User: Which surface does my nanobody cover on this AraC family transcriptional regulator from Xanthocytophaga?

Target: MPNLDIITDSKESIQHSFDRIATDLIHNWHLKVNDTLYSFTEIEFYFFMTDIHQDTASREHNYDKGFWRFHQKGLDITFQSQDNSDGGILIRGLKTHTEYINGPVLVLEHIFRKMDSIIMLNKEFGLVLKPEPSDELIYKTQRHGLPHNPENEFKEELYRYFINLEHWNKRHINPLEKARIRKNSVLVGNS

Starting binder: QVQLQESGGGLVQAGGSLRLSCAASGSKVFFFVRGWYRQAPGKLRELVAAIDGNDPPTYADSVKGRFTISRDNAKNTVYLQMNSLKAEDTAVYYCNALALGLNGMKNYWGQGTQVTVSS

Predicted structure:
Amino acid sequence: MPNLDIITDSKESIQHSFDRIATDLIHNWHLKVNDTLYSFTEIEFYFFMTDIHQDTASREHNYDKGFWRFHQKGLDITFQSQDNSDGGILIRGLKTHTEYINGPVLVLEHIFRKMDSIIMLNKEFGLVLKPEPSDELIYKTQRHGLPHNPENEFKEELYRYFINLEHWNKRHINPLEKARIRKNSVLVGNS
Amino acid sequence: QVQLQESGGGLVQAGGSLRLSCAASGSKVFFFVRGWYRQAPGKLRELVAAIDGNDPPTYADSVKGRFTISRDNAKNTVYLQMNSLKAEDTAVYYCNALALGLNGMKNYWGQGTQVTVSS
């Protein structure tokens, strides 16, 4: 199990926790769906905490951490650390050894197709450790498609993490958006 | 975590109808109701009908054309309409729900509701 704990002492400690979790998920874990292994290529954090991190883009789930949540706009990993906090990690991109799937709805649709046998017992869905950690450079940028809310002070925070932008599926991302992501991204870690 | 309550079973004459309900409730976890299974005495539990997101329902061959599964998302309830009942439909009917944890799937079962079809 990846460590999904958030250090909530400050905005900066929360953001450091996001960097750690994103690095762990991307470098150390596969999503296994039956016979298929995926690596995470793009994930996006949503976290609300009263007073310390009032990110109104986060919808209240009231779910225990460490579960998958399916919804119309994608697939999440759930948080719930305390009564005054809630959040999730949106899966925006995956890859196999042969293809990239880019976009949260496309990820959801692809995963549902691979889960065609979910109605049968004894199917596999979950995180498995990579045999060896991967070493891709991880970047972060602003989140995509947030509801317009001028009062949300966190809407511009760099809570969208990604790797391998130049390898993304050309049919899933247009060149203007790709250039914008490249221009606005920051390296995670030694930056 | 997830609680499932089946209802609507009972004794019915062959050729009759019953409607089963599975009311699902839970806190702290995202889940979905997968469908209905049944177990007759001395037999293995078998799938009767399953409903999944956007796909058409799946039915066991023995119930196709006679049984219909449906969902009411507002009430978090799944139904099994059983028509043209036969003695071979006699069984305990179980509702199943699924939650997906990061390390694997978790199944939830109801206590079951007895359906008895007399000739």

Advisor: It covers the target's strand from Gly66 to Phe70, the preceding loop and nearby hydrophobic residues. Numbering is sequential along each chain. All structures and binding effects here, however plausible, are computed rather than measured.

User: Does the binder mutant with Gly101 to Ser and Leu102 to Ile weaken or strengthen the association?

Advisor: It is predicted to do neither, so the start remains the working design. Both positions keep their backbone hydrogen bonds. Ser101 adds contact with target Phe67, and Ile102 with target Pro2, without evident benefit.

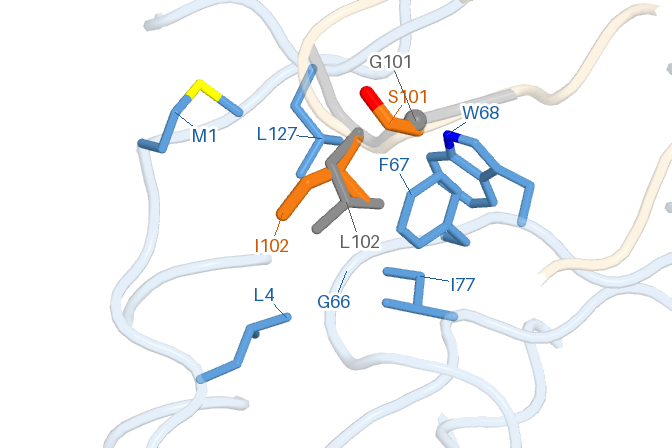
Leu102 to Ile and Gly101 to Ser (old side chains gray, new orange), with target Phe67, Trp68 and Leu127 in blue. Only one of the repeated predictions is pictured each time, with dashes for its possible hydrogen bonds; the text follows the consensus of the predictions, so the two can differ.

User: Suppose Lys28 to Arg, Phe30 to Asn, Leu102 to Ile and Met105 to Arg are introduced. What happens?

Advisor: Probably little change, so none is kept. Arg28 forms a salt bridge with target Asp64, Arg105 hydrogen-bonds to the target backbone, and Ile102 touches more residues. Asn30 loses target Arg69 and Phe70, perhaps offsetting those gains.

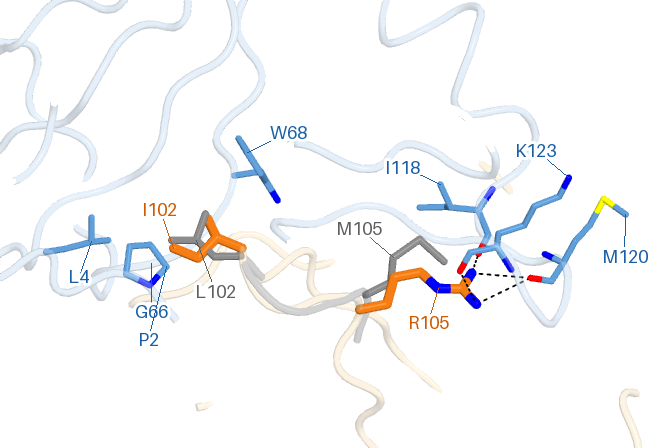
Leu102 to Ile and Met105 to Arg, with target Trp68, Met120 and Lys123.

User: Classify Gly101 to Glu as affinity-enhancing, affinity-reducing or neutral.

Advisor: Neutral in the prediction, and not kept. Glutamate rests against target Phe67, while the backbone bond to target Trp68, which needs no side chain, persists.

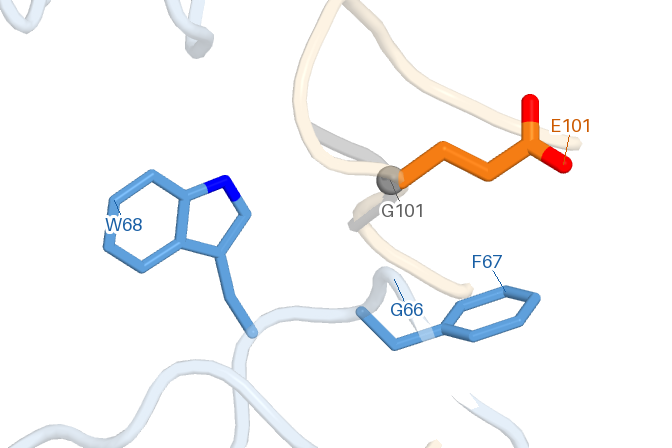
Gly101 to Glu, with target Phe67 and Trp68.

User: Do Val29 to Leu, Phe30 to Ser, Asp52 to Ser and Gly101 to Ser weaken or strengthen binding?

Advisor: They strengthen predicted binding and enter the working design. The longer Leu29 reaches target Asp64 as well as Phe67, which Ser101 also touches. Ser30 gives up target Phe70, Ser52 trades target Ile119 for Ile118, and binder Phe32 gains target Phe112 and Met115. Better hydrophobic packing may contribute, but no single replacement can be credited.

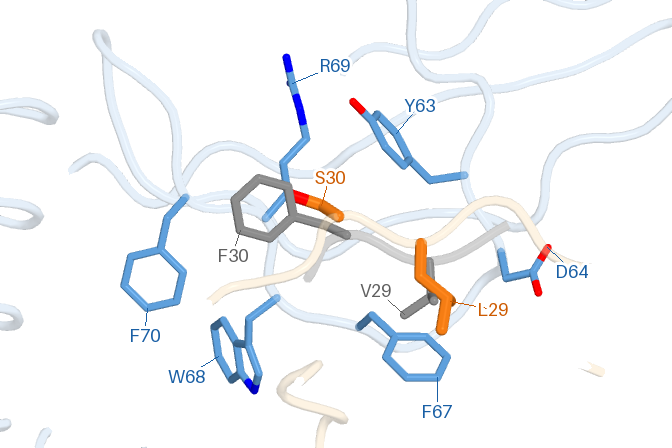
Phe30 to Ser and Val29 to Leu, with target Tyr63, Asp64 and Phe67.

User: What would happen with Pro56 to Lys and Met105 to Pro?

Advisor: Binding would likely improve, and both carry forward. The contacts do not explain why: position 56 has no stable partner either way, and Pro105 only grazes target Lys123 and Phe125, whereas methionine lies against target Met120 and Lys123.

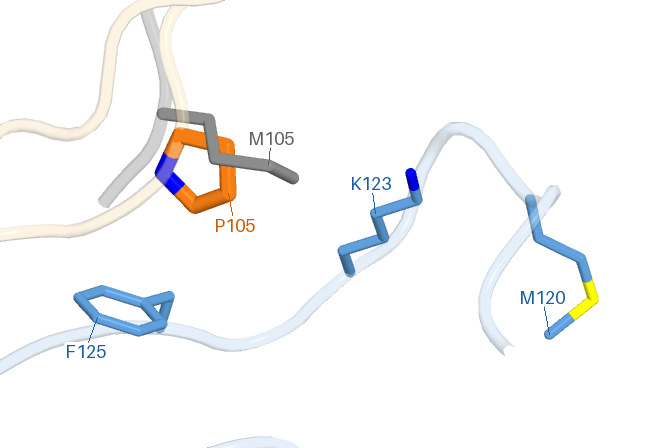
Met105 to Pro, with target Met120, Lys123 and Phe125.

User: Classify the mutant with Lys28 to Tyr, Leu29 to Met, Asn54 to Phe and Lys106 to Trp.

Advisor: Affinity-reducing as modelled, so it is dropped. Tyr28 preserves lysine's contacts and Phe54 gains target Phe70 and His71. However, Met29 loses target Asp64, Trp106 only brushes target Phe67, and binder Ser30 loses a hydrogen bond to the backbone of target Phe70.

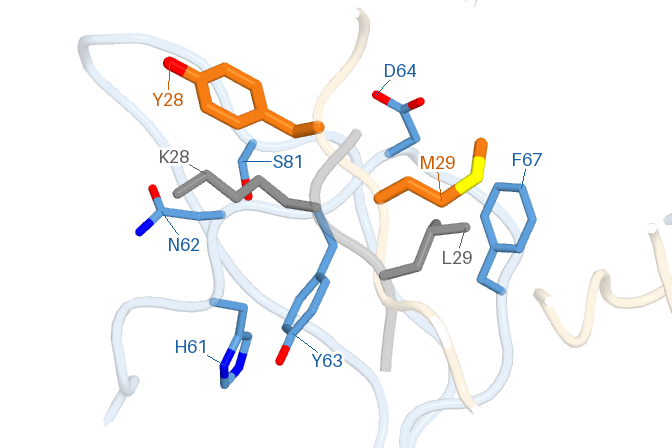
Lys28 to Tyr and Leu29 to Met, with target Tyr63, Asp64 and Phe67.

User: Do Phe32 to Tyr and Ser101 to His weaken or strengthen the association?

Advisor: They are predicted to weaken it, and neither stays. His101 keeps serine's contacts. Tyr32 adds target Met120 but brings a hydroxyl among hydrophobic side chains, which may be costly. Binder Leu29 and Ser30 also lose their links to target Asp64 and Phe70, respectively.

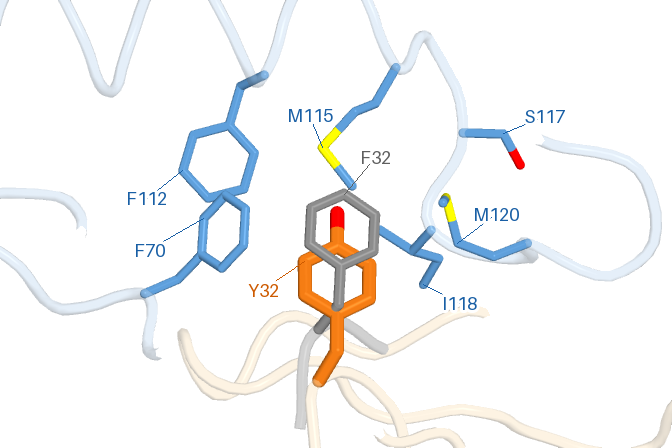
Phe32 to Tyr, with target Phe70, Phe112, Met115 and Met120.

User: Suppose Leu102 to Ile is introduced alone.

Advisor: Binding would probably weaken, so leucine stays. Isoleucine retains the backbone bonds to target Gly66 and Leu127 and adds target Pro2 and Leu4. Lost contacts cannot explain this, but branching nearer the backbone may fit less comfortably.

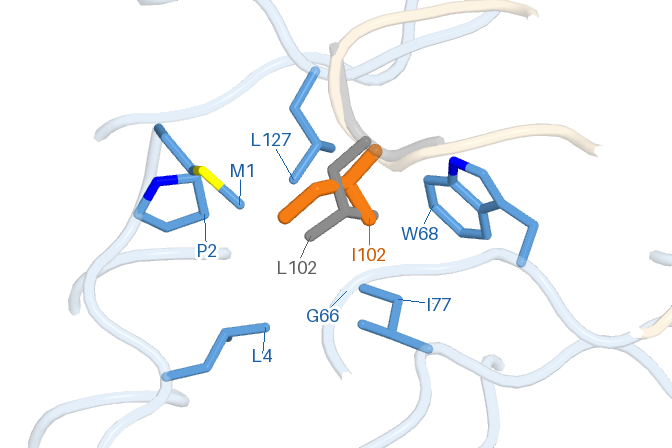
Leu102 to Ile, with target Trp68, Ile77 and Leu127.

User: How would you classify Gly53 to Ile?

Advisor: Affinity-enhancing by prediction, and it joins the working design. Glycine has no lasting contact, whereas isoleucine meets target Phe70 and Phe112. Covering those aromatic rings with a nonpolar side chain plausibly accounts for the gain.

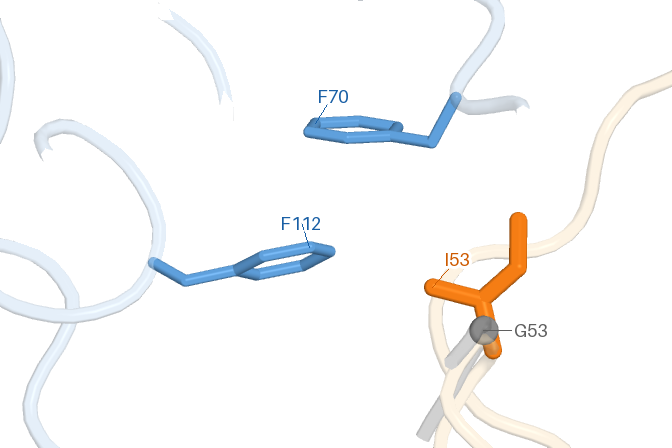
Gly53 to Ile, with target Phe70 and Phe112.

User: Do Asn54 to Asp and Leu102 to Ile weaken or strengthen binding?

Advisor: They weaken computed binding and are discarded. Position 54 now has no steady partner with either side chain, and Ile102 adds target Pro2. Its earlier solo result makes isoleucine the likelier cause.

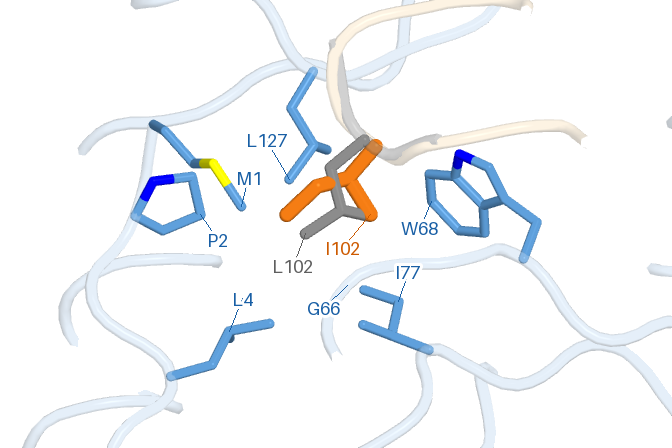
Leu102 to Ile, with target Pro2, Trp68 and Leu127.

User: What happens if this working design takes only Leu102 to Ile?

Advisor: Binding probably weakens, so leucine again remains. Local contacts survive, but binder Lys28 loses its backbone bond to target Asp64, suggesting an effect beyond the immediate pocket.

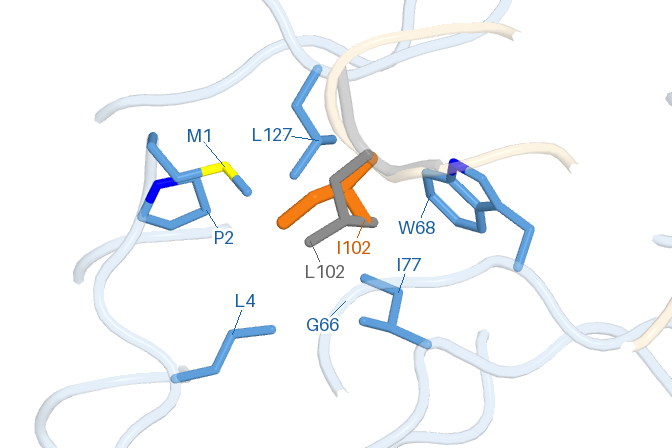
Leu102 to Ile, with target Gly66, Ile77 and Leu127.

User: Classify Ser27 to Pro, Leu29 to Phe, Phe32 to Leu and Leu100 to Ile together.

Advisor: Strongly affinity-reducing in the prediction, and rejected. Pro27 lacks serine's hydrogen bond to target Asp64, Phe29 loses target Asp64 and Phe67, and Leu32 exchanges target Phe112 and Met120 for Ile118. Ile100 keeps its partners, so the damage may lie mainly in CDR1, the first binding loop.

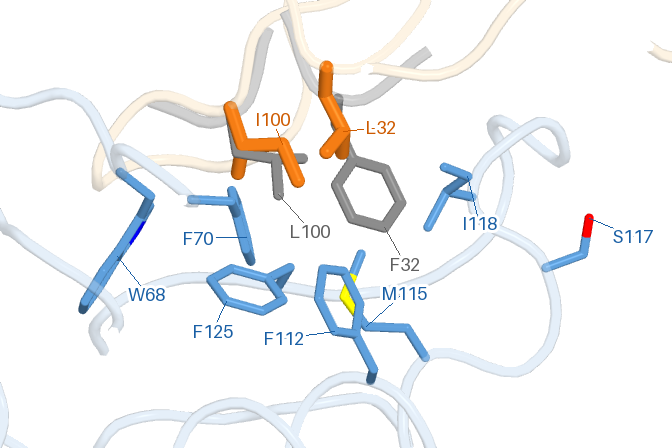
Leu100 to Ile and Phe32 to Leu, with target Trp68, Phe70 and Phe112.

User: Do Asn54 to Asp and Leu98 to Ile weaken or strengthen the association?

Advisor: Neither, as modelled, and the working design stands. Asp54 has no stable contact, while Ile98 offers target Met120 a hydrophobic surface much as leucine does.

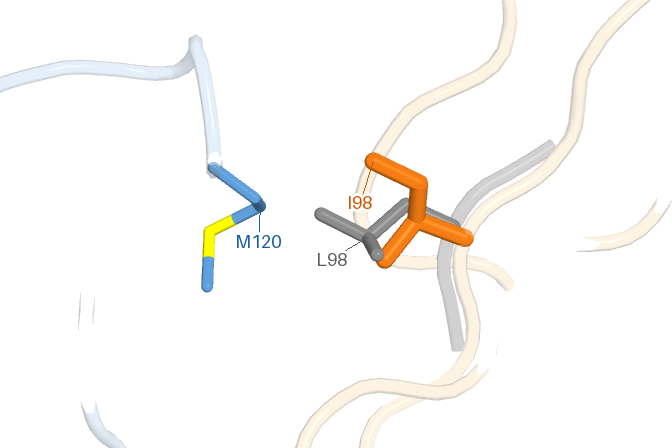
Leu98 to Ile, with target Met120.

User: Suppose Leu98 to Asn is introduced.

Advisor: Binding would probably weaken greatly, so Leu98 stays. Asparagine is similar in size but polar, and hardly reaches target Met120. With isoleucine tolerated, this suggests that nonpolar packing matters here.

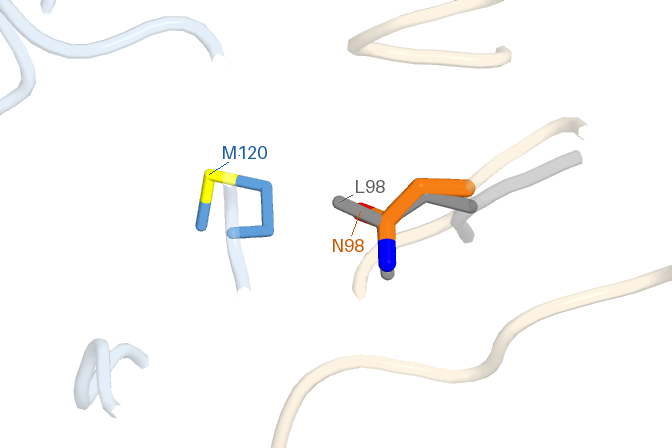
Leu98 to Asn, with target Met120.

User: Classify the mutant with Ile53 to Pro, Ala99 to Leu, Pro105 to Leu and Asn107 to Gln.

Advisor: Sharply affinity-reducing by prediction, and set aside. Leu99 keeps target Phe67, Leu105 meets target Glu124 and Phe125, and Gln107 stays peripheral. But Pro53 loses target Phe112, the binder shifts, and its Ser27 and Lys28 lose their hydrogen bonds to target Asp64.

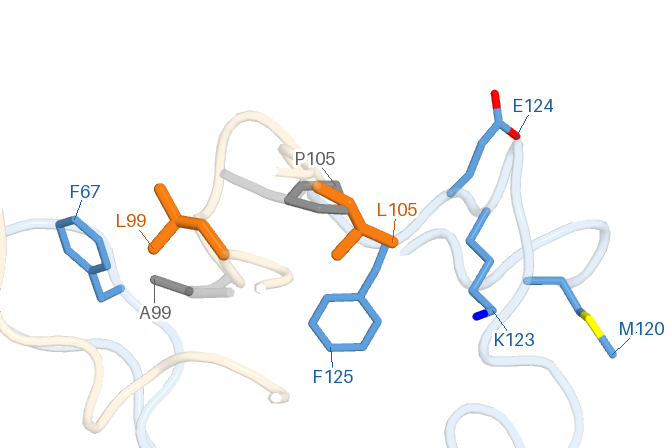
Pro105 to Leu and Ala99 to Leu, with target Phe67, Glu124 and Phe125.

User: Do Phe32 to Trp, Leu98 to Tyr, Leu100 to Tyr and Asn103 to Tyr weaken or strengthen binding?

Advisor: They are expected to weaken it greatly, and none is adopted. Trp32 and Tyr98 keep their partners, Tyr103 adds target Pro2, and Tyr100 swaps target Phe70 for Met115 and Met120. Three enlarged side chains now meet target Met120, so crowding is possible.

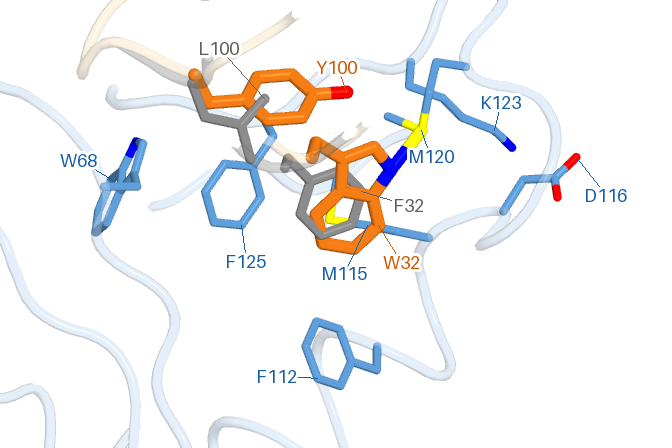
Leu100 to Tyr and Phe32 to Trp, with target Trp68, Met115 and Met120.

User: What would happen with Lys56 to Val?

Advisor: Binding would probably weaken, so lysine is retained. Neither residue touches the target consistently, leaving the result unexplained.

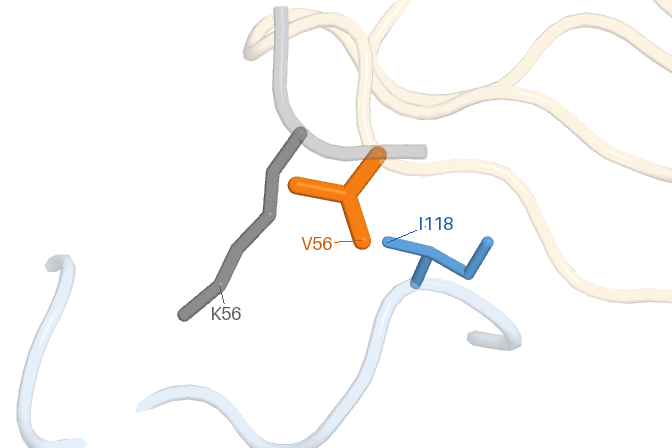
Lys56 to Val, with target Ile118.

User: Which design is best overall, and what does this target want?

Advisor: The best combines Val29 to Leu, Phe30 to Ser, Asp52 to Ser, Gly53 to Ile, Pro56 to Lys, Gly101 to Ser and Met105 to Pro. It is predicted to bind far better than the start, with a confidently modelled interface.

Final binder: QVQLQESGGGLVQAGGSLRLSCAASGSKLSFFVRGWYRQAPGKLRELVAAISINDKPTYADSVKGRFTISRDNAKNTVYLQMNSLKAEDTAVYYCNALALSLNGPKNYWGQGTQVTVSS

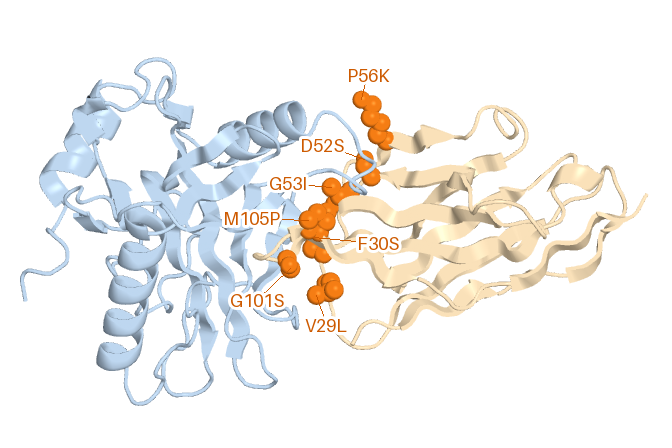
The final complex, with the target pale blue, the binder pale orange and changed side chains as orange spheres.

The predictions favor hydrogen bonding along the target's backbone, surrounded by closely fitted hydrophobic side chains. Binder Leu100, Ser101 and Leu102 form backbone bonds with target Gly66, Trp68 and Leu127, while binder Ser27, Lys28 and Leu29 hold target Asp64. Binder Phe32 and Ile53 cover target Phe70 and Phe112, and leucine or isoleucine at binder position 98 suits target Met120. Binder Lys56 is preferred to valine for unclear reasons.

They disfavor isoleucine at binder position 102, polar asparagine at 98, and combinations that load the hydrophobic patch with larger aromatics or loosen the hold on target Asp64.